# Reading a nanobody interface, side chain by side chain

Our starting design is a nanobody of 119 residues, set against a DSP-PTPase phosphatase fused to NAD+ kinase domain-containing protein from Pseudomonadota, possibly just one domain of it. Every structure and every change in binding here comes from computation, not measurement.

The target: MSKTETHSLLNFFAPTELIGTSGQPSPAQLEDVARSGYTTVVNLAMHDSNPAVAEEGHLVSGLGMDYIHLPIPFNAPETKHLRRFCQIMDVLAEDKVLVHCAVNARVSAFIYKYLTLRRGYSDDAATSPLLAEWRSQIEGGQYSQWQVILDAPEEALE

The starting binder: QVQLQESGGGLVQPGGSLRLSCAASGFTSRDGQMYWVRQAPEKGLEWVSTIYYRSNSAYYKDSVKGRFTVSRDNAKNTLYLQMNSLKPEDAAQYYCARTSFSDSGLDYRGQGTQVTVSS

Here is the predicted structure of the unmutated complex.
């Protein structure tokens, strides 16, 4: 029942029972996220991403969920962003968490690293459909700034 | 200069079929994805399906899996949505859209095409 409503989110993918991922939810979709049993929303998009929801934290909090905004500049991701993300996700390991950005691209890379480095997932199990699609463009040069995230070693998370 | 124009909507009975088209022009990038979204009265935009440009892989929301098929004709720069076994809850204004993987991807969508399902 509630899984169907969260599957309306842009590029939705749930790699685990407790982690959903997507592009930017609309204000109406944030209501659906709350009704689906999510307790926390982690936003990796910039404040001025396109699309973005003005006052998203106010909306999320008003719906009874925790809101964490960890903005990741698409053109300049750094291992410190990944470290902070993984620390946050470790704290939330028992909660149902929606992690989103603009279109799920940043999230696909960050969740892949979290699952492989912190949760023991294989490469295949941690690779979302969206990561599979754009990974070659990271390695092929167009989005090469993201290679630093994909290549981050476990010690970068400490 | 990116332009998207949806067509192929109409009135259909439950269980019927429609094929939507999205004619695209002005694209200079080969990265990203195209997708179908829909909006019913008094509801927000709802993602229906995505097709990725390079792999031509398609993904669907659960409620339309097995009934809808998205495809693309690169020579015509046209995206299609074949909708079978239509249900009343599928009635909506349907839009195609395009984004890149980055933050700078403006959602390009057309004016939409109306699908009405009535018994």
């Amino acid at each position: 029942m509630s899984k169907t409503e969260t599957h309306s989110l842009l590029n939705f993918f749930a790699p685990t029972e407790l982690i959903g991922t997507s592009g930017q939810p609309s204000p109406a979709q944030l209501e659906d996220v709350a009704r689906s049993g999510y307790t926390t929303v982690v936003n990796l998009a910039m404040h001025d991403s396109n699309p973005a929801v003005a006052e998203e934290g106010h909306l999320v909090s008003g719906l009874g969920m925790d809101y964490i905004h960890l903005p990741i500049p698409f053109n300049a991701p750094e291992t410190k962003h990944l470290r902070r993300f993984c620390q946050i996700m470790d704290v939330l390991a028992e909660d149902k968490v929606l992690v989103h950005c603009a279109v799920n691209a940043r999230v696909s890379a960050f969740i892949y690293k979290y699952l492989t480095l912190r949760r023991g997932y294989s490469d295949d199990a941690a690779t979302s459909p969206l990561l599979a699609e754009w990974r070659s463009q990271i390695e092929g040069g167009q989005y090469s700034q993201w290679q630093v995230i994909l290549d981050a070693p476990e010690e970068a998370l400490e | 200069q990116v332009q998207l124009q949806e067509s192929g909507g109409g009135l259909v009975q439950p269980g019927g079929s429609l094929r939507l088209s999205c004619a695209a022009s002005g694209f200079t990038s080969r990265d990203g994805q195209m997708y179908w979204v829909r909006q019913a009265p008094e509801k927000g935009l709802e993602w229906v399906s995505t097709i990725y440009y390079r792999s031509n892989s398609a993904y669907y929301k659960d409620s339309v899996k097995g009934r809808f098929t998205v495809s693309r004709d690169n020579a015509k720069n046209t995206l299609y949505l074949q909708m079978n076994s239509l249900k009343p809850e599928d009635a909506a204004q349907y839009y195609c859209a395009r984004t890149s993987f980055s933050d700078s991807g403006l959602d390009y969508r057309g004016q939409g095409t109306q699908v009405t399902v009535s018994s």

Numbering runs sequentially along each chain, not by an antibody scheme. In the binder's CDR3, Phe101 nestles among the target's Ala105, Leu130, Glu133, Trp134 and Tyr143, while Asp103 pairs with the target's Arg106. CDR2 lies along the target helix bearing Glu133, CDR1 reaches the target's Leu10 and Tyr143, and framework Trp47 makes a backbone hydrogen bond with the target's Ser8.

We compare each candidate with the template, meaning the best design so far.

## 1. Y52V+Y53L+R54K+F101Y

Would Y52V+Y53L+R54K+F101Y strengthen the binder's grip on the target?

Prediction: No, it weakens the grip.

In the template, Tyr52 rests on the target's Pro129, Leu130 and Glu133, with Tyr53, Arg54 and Phe101 meeting the same helix. The candidate cannot be placed reliably. Disturbed packing there is plausible, but we cannot blame any one substitution.

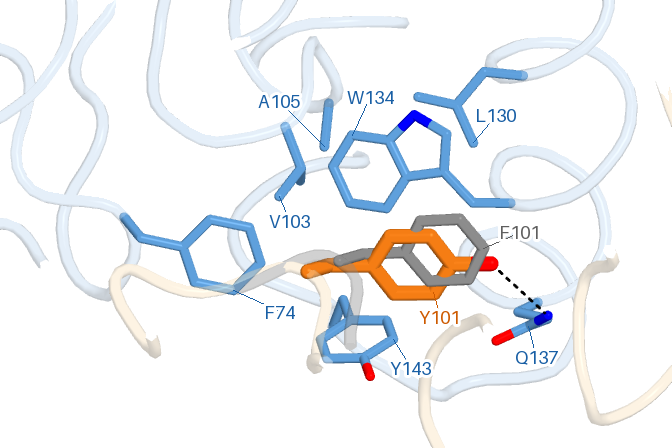
F101Y near the target's Leu130, Trp134 and Tyr143, with the old side chain gray, the new one orange and target residues blue. Each close-up shows one of several predicted models, with close polar atoms joined by dashes; the text counts only contacts that most of the models share.

## 2. D103Q

Is binding impaired by D103Q?

Prediction: Yes, it is impaired.

The binder's Asp103 hydrogen-bonds to the target's Ser49 and forms a salt bridge with its Arg106. Where glutamine would sit is uncertain. It can hydrogen-bond but is neutral, so the missing charge is a likely cause.

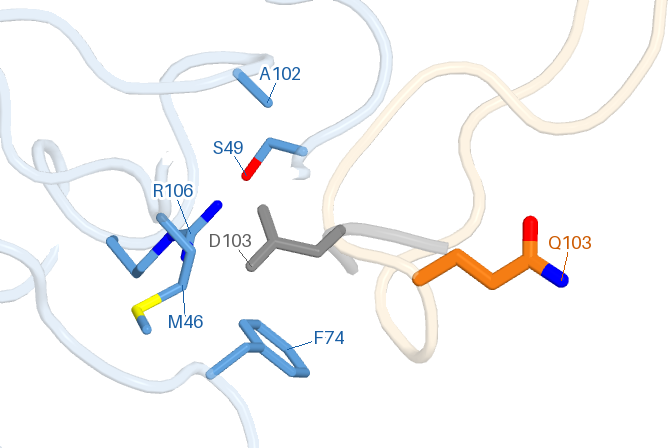
D103Q beside the target's Ser49, Phe74 and Arg106.

## 3. S102W

If S102W were the only difference from the template, would binding remain the same?

Prediction: No, it would decrease.

Ser102 in CDR3 lies against the target's Phe74. An aromatic partner for that ring sounds attractive, yet no dependable arrangement emerges. Perhaps this spot suits a small, neutral side chain.

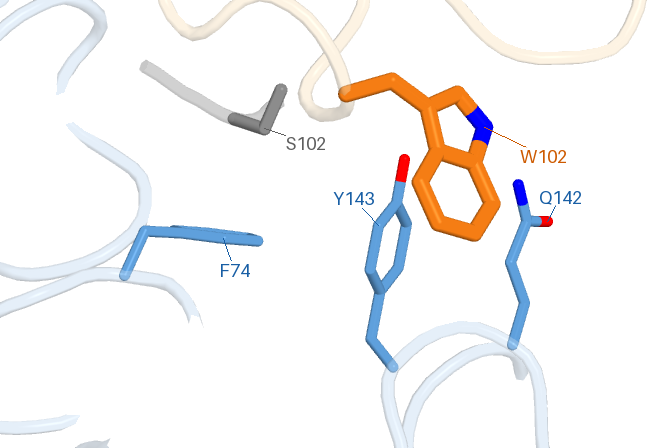
S102W laid onto the template's pose, near the target's Phe74, Gln142 and Tyr143.

## 4. Y35K

Does the Y35K candidate bind more tightly than the template does?

Prediction: No, less tightly.

The binder's Tyr35 leans on the target's Leu10. We have no trustworthy geometry for the lysine, but a flexible, charged chain is probably a poorer neighbour for leucine than a ring is.

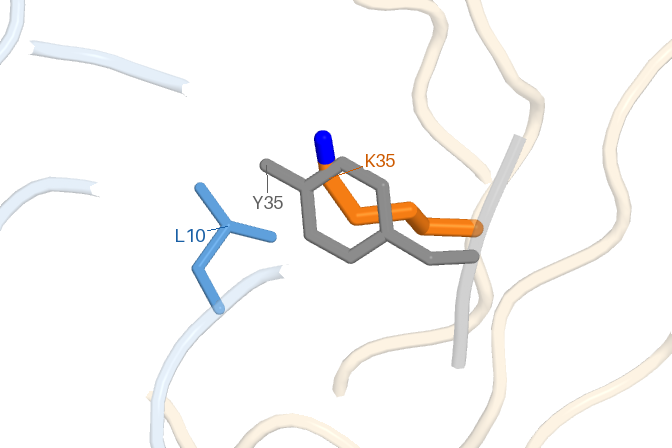
Y35K next to the target's Leu10.

## 5. D31Y+Y52V+R54H+S100Y

How does D31Y+Y52V+R54H+S100Y alter the interaction with the target?

Prediction: The interaction is diminished.

All three CDRs change. The template's Asp31 hydrogen-bonds to the target's Tyr143, its Tyr52 and Arg54 line the helix, and its Ser100 grazes the target's Val103. With the candidate's placement unresolved, the contacts cannot tell us which change matters.

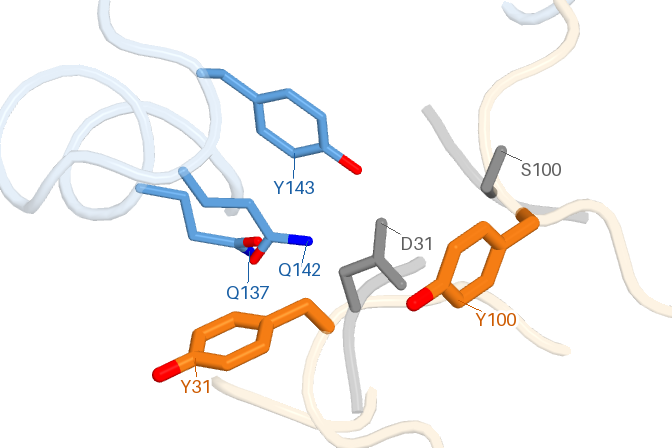
D31Y+S100Y laid onto the template's pose, near the target's Gln137, Gln142 and Tyr143.

## 6. Y53L+T99R

Is Y53L+T99R likely to make the binder stickier toward the target?

Prediction: Yes, likely far stickier.

Arg99 in CDR3 keeps threonine's contact with the target's Val103 and adds a hydrogen bond to the target backbone at Asn50. The binder's Leu53, like the tyrosine before it, only brushes the target's Glu133. Elsewhere, the binder's Gln33 and Trp47 pick up the target's Asn11, and its Asp31 trades the target's Tyr143 for Gln137. Arginine's reach is a tempting explanation, although the substitutions arrive together. Both enter the template.

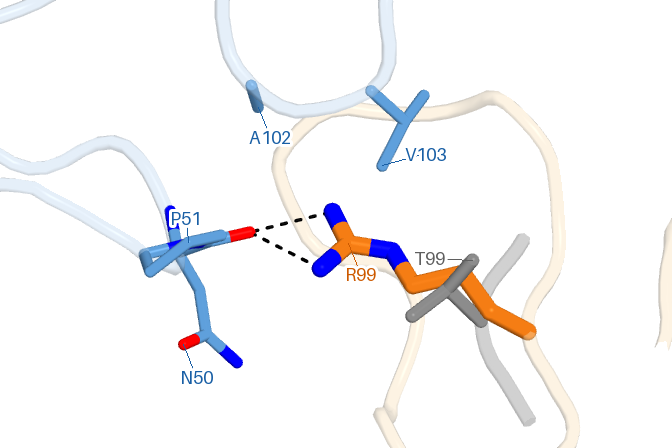
T99R beside the target's Asn50, Pro51, Ala102 and Val103.

## 7. R99N+S100L

Would R99N+S100L strengthen the binder's hold?

Prediction: No, it weakens the hold greatly.

The template's Arg99 reaches the target backbone at Asn50, while its Ser100 makes only glancing contact. Asparagine may be too short to replace arginine, but with no reliable structure, leucine could share the blame.

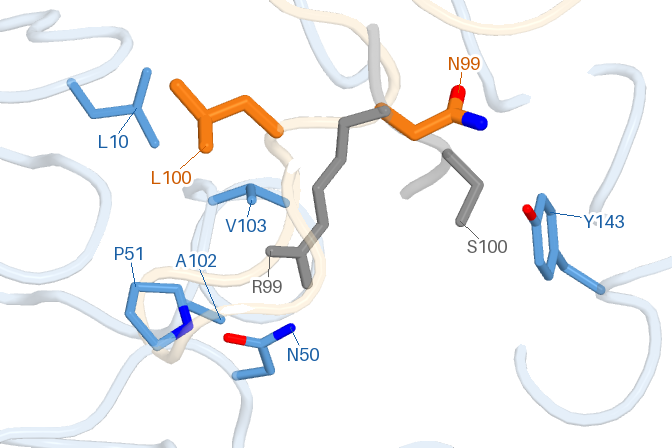
R99N+S100L laid onto the template's pose, near the target's Asn50, Val103 and Tyr143.

## 8. D103A

Does binding suffer with D103A?

Prediction: Yes, severely.

Alanine's methyl group cannot reproduce aspartate's polar bonds to the target's Ser49 and Arg106, and the candidate finds no convincing fit. Together with D103Q, this suggests that the carboxylate itself matters.

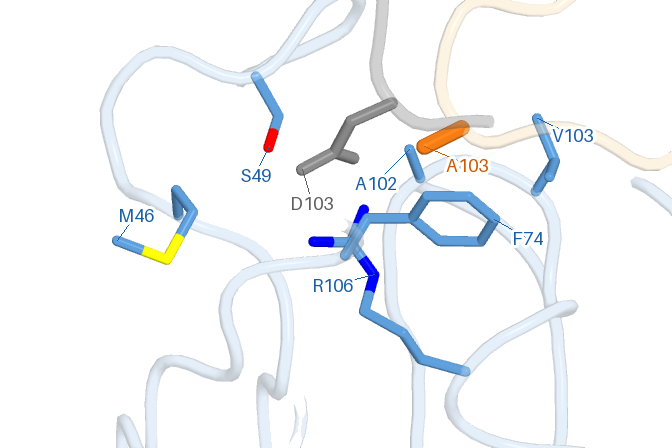
D103A among the target's Ser49, Phe74 and Arg106.

## 9. S100T

If only S100T separated candidate from template, would binding stay the same?

Prediction: No, it would increase.

Serine and threonine at this CDR3 position both skim the target's Val103 and Tyr143, so the contacts do not explain the gain. Threonine's branched side chain might steady the loop. Thr100 joins the template.

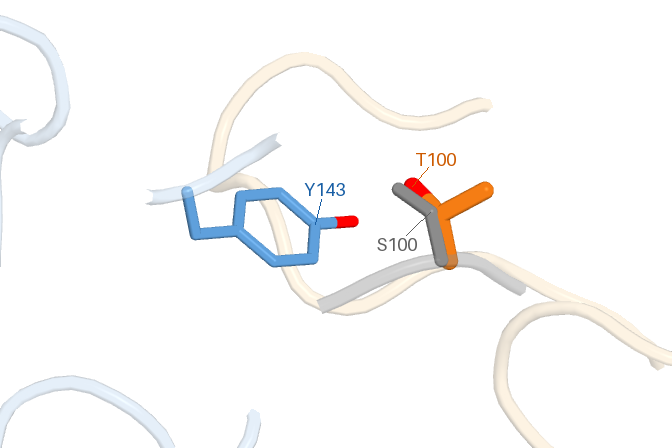
S100T near the target's Tyr143.

## 10. G32S+Y59N+F101V+S102R

Does the G32S+Y59N+F101V+S102R candidate hold the target more tightly than the template does?

Prediction: No, far less tightly.

The binder gives up the Tyr59 ring on the target's Pro129 and the Phe101 ring by the target's Trp134. It also gains bulk at positions 32 and 102. No credible pose results, and lost packing or crowding could each contribute.

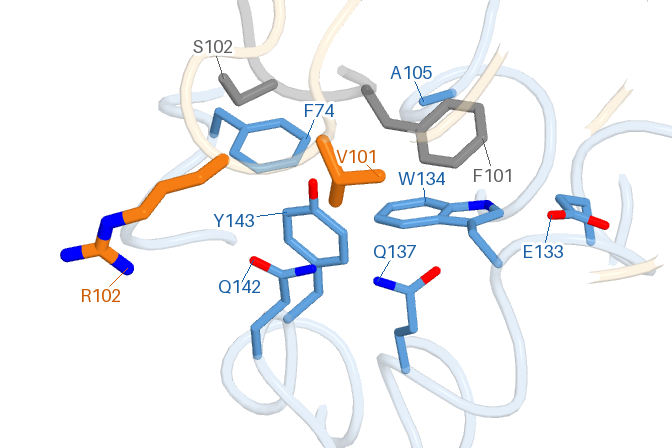
F101V+S102R laid onto the template's pose, near the target's Phe74, Trp134 and Tyr143.

## 11. R54K+F101Y

What does R54K+F101Y do to the interaction?

Prediction: It diminishes the interaction.

The binder's Lys54 keeps the backbone hydrogen bond to the target's Glu133, but swaps packing against the target's Gln137 for a bond to Ser136. The binder's Tyr101 still meets the target's Leu130, Trp134 and Tyr143, though no longer Glu133. Its hydroxyl may suit this largely nonpolar pocket poorly, but neither substitution is tested alone.

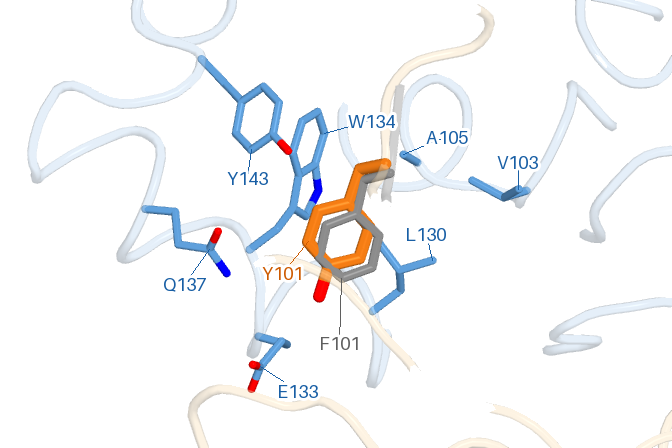
F101Y among the target's Leu130, Glu133, Trp134 and Tyr143.

## 12. S102D

Is S102D likely to make the binder stickier?

Prediction: No, likely less sticky.

Aspartate touches the target's Phe74 just as serine does, so no lost contact accounts for this. Holding a charge against a nonpolar ring may be costly. Alongside S102W, the result points toward a small, neutral residue.

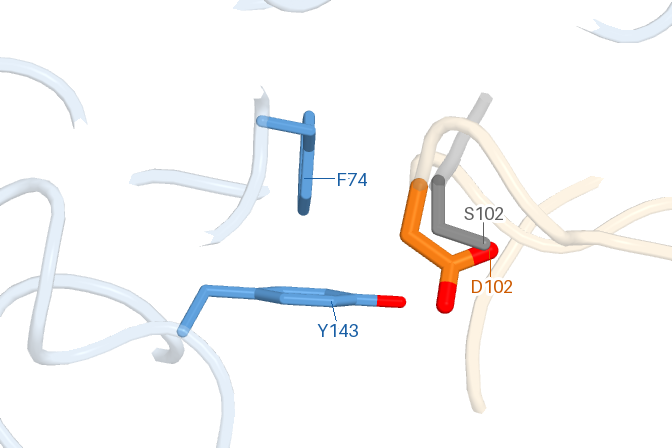
S102D near the target's Phe74 and Tyr143.

## 13. L53K+R54Y+Y59I+F101R

Would L53K+R54Y+Y59I+F101R tighten the grip?

Prediction: No, it loosens the grip sharply.

The CDR2 substitutions alter the surface facing the target's Pro129, Glu133 and Gln137, while F101R replaces a well-packed ring with a charged chain. That last change is chemically suspect, but the complex is too uncertain to separate the effects.

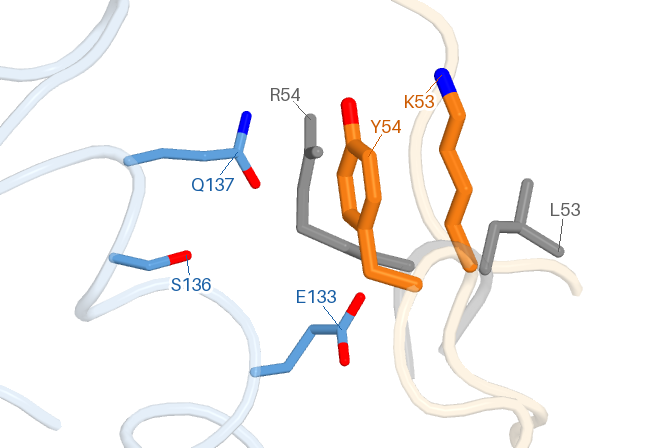
L53K+R54Y laid onto the template's pose, near the target's Glu133, Ser136 and Gln137.

## 14. Q33F

Is binding impaired by Q33F?

Prediction: Not at all; it is greatly enhanced.

Gln33 in CDR1 hydrogen-bonds to the target's Asn11. Phenylalanine surrenders that bond and settles against the target's Val103. The binder's Asp31 also regains the target's Tyr143 and its Phe101 meets the target's Ala105, while its Asp62 lets go of the target's His7. Covering nonpolar surface is plausibly worth more here than a bond that water can replace. Phe33 is carried forward.

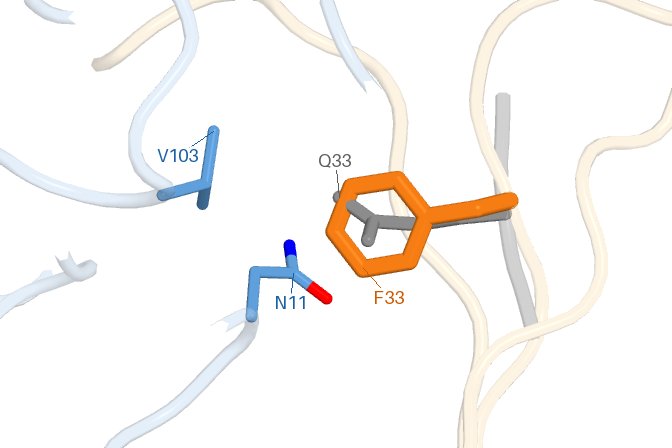
Q33F beside the target's Asn11 and Val103.

## 15. R99Y

With R99Y as the only difference from the template, would binding be unchanged?

Prediction: No, it would fall steeply.

Tyrosine retains the hydrogen bond to the target's Asn50 backbone and the contact with its Val103, and even adds packing there against Asn50. The binder's Asp31 loses a bond to the target's Gln142, but the contacts hardly explain so large a drop. Arginine's charge or flexibility may be what counts.

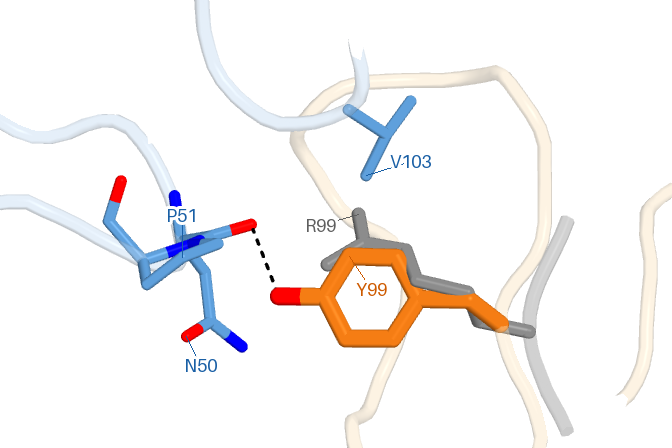
R99Y beside the target's Asn50, Pro51 and Val103.

## 16. R99L+F101L

Does the R99L+F101L candidate bind more tightly than the template?

Prediction: No, much less tightly.

The binder's Leu99 still touches the target's Val103 but cannot make arginine's hydrogen bond. Its Leu101 keeps the target's Ala105, Trp134 and Tyr143 as neighbours while losing Leu130, Glu133 and Gln137, which suggests an underfilled pocket. A new bond from the binder's Ser57 to the target's Glu133 apparently cannot compensate.

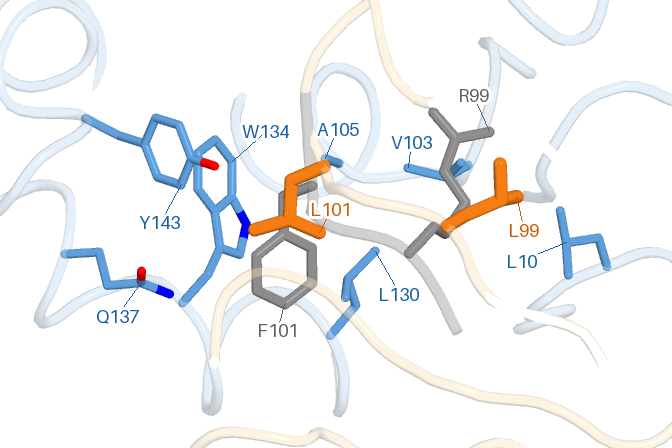
R99L+F101L among the target's Val103, Ala105, Trp134 and Tyr143.

## 17. G105S

How does G105S alter the interaction?

Prediction: It leaves the interaction essentially unaltered.

The binder's Gly105 hydrogen-bonds to the target's Asn50 through its backbone, and serine does likewise, presumably because that bond needs no particular side chain. The template keeps glycine.

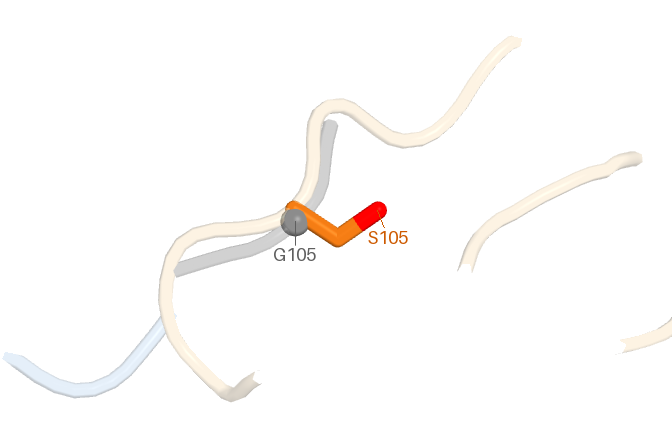
G105S, with no target residue close enough to be drawn.

## 18. R30D+Y52L+G105D+L106P

Is R30D+Y52L+G105D+L106P likely to give a stickier binder?

Prediction: Yes, likely stickier.

The binder's Leu52 takes over tyrosine's place on the target's Pro129, Leu130 and Glu133, and its Asp105 preserves the backbone bond to the target's Asn50. Its Asp30 and Pro106 stay at the fringe. A backbone hydrogen bond appears from the binder's Leu53 to the target's Glu133, perhaps reflecting a better-seated CDR2. No single substitution earns the credit, and all four are kept.

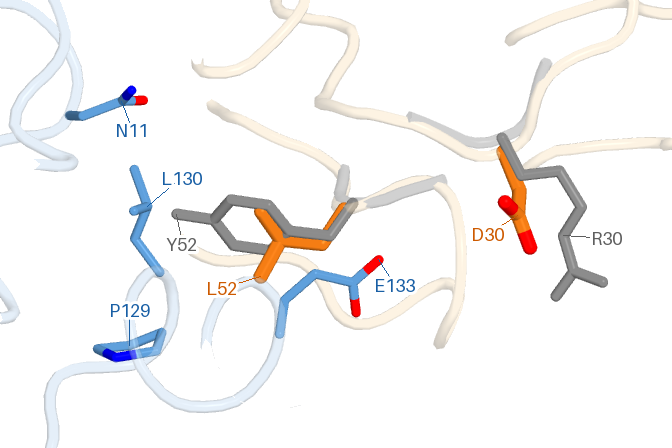
R30D+Y52L with the target's Asn11, Pro129, Leu130 and Glu133.

## What this target wants

Candidate 18 is the best design overall, predicted to bind far better than the start. It carries R30D+Q33F+Y52L+Y53L+T99R+S100T+G105D+L106P.

Its sequence: QVQLQESGGGLVQPGGSLRLSCAASGFTSDDGFMYWVRQAPEKGLEWVSTILLRSNSAYYKDSVKGRFTVSRDNAKNTLYLQMNSLKPEDAAQYYCARRTFSDSDPDYRGQGTQVTVSS

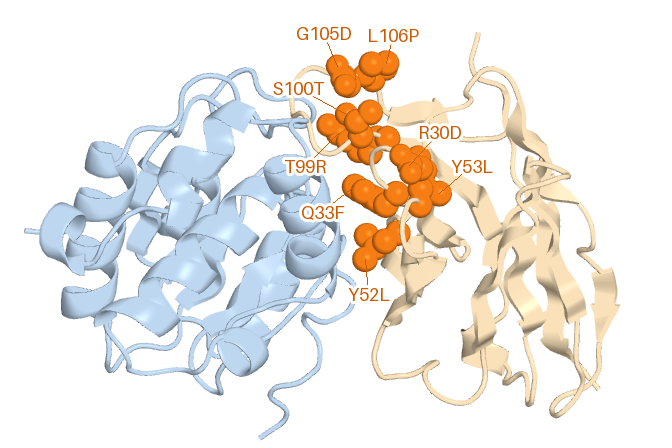
The whole final complex, with the target pale blue, the binder pale orange and side chains that differ from the start as orange spheres.

In CDR3, the predictions favor arginine at 99, reaching the target's Asn50 backbone, and aspartate at 103, pairing with the target's Arg106. Between them they favor threonine at 100, a small, neutral serine at 102, and phenylalanine at 101, filling the pocket by the target's Trp134. Every candidate lacking that phenylalanine fares worse, although it is never replaced alone.

In CDR1, they favor aromatic rings on nonpolar surface: Phe33 on the target's Val103 and Tyr35 on the target's Leu10. CDR2 holds the target helix around Glu133 through backbone hydrogen bonds and packing, with leucine or tyrosine serving at binder position 52. Framework Trp47 lies along the target loop from Ser8 to Phe12, though no candidate tests it.

The predictions argue against removing the binder's charges at 99 and 103, putting bulk or charge at 102, placing lysine at 35 and, less certainly, exchanging the ring at 101 for anything smaller or more polar.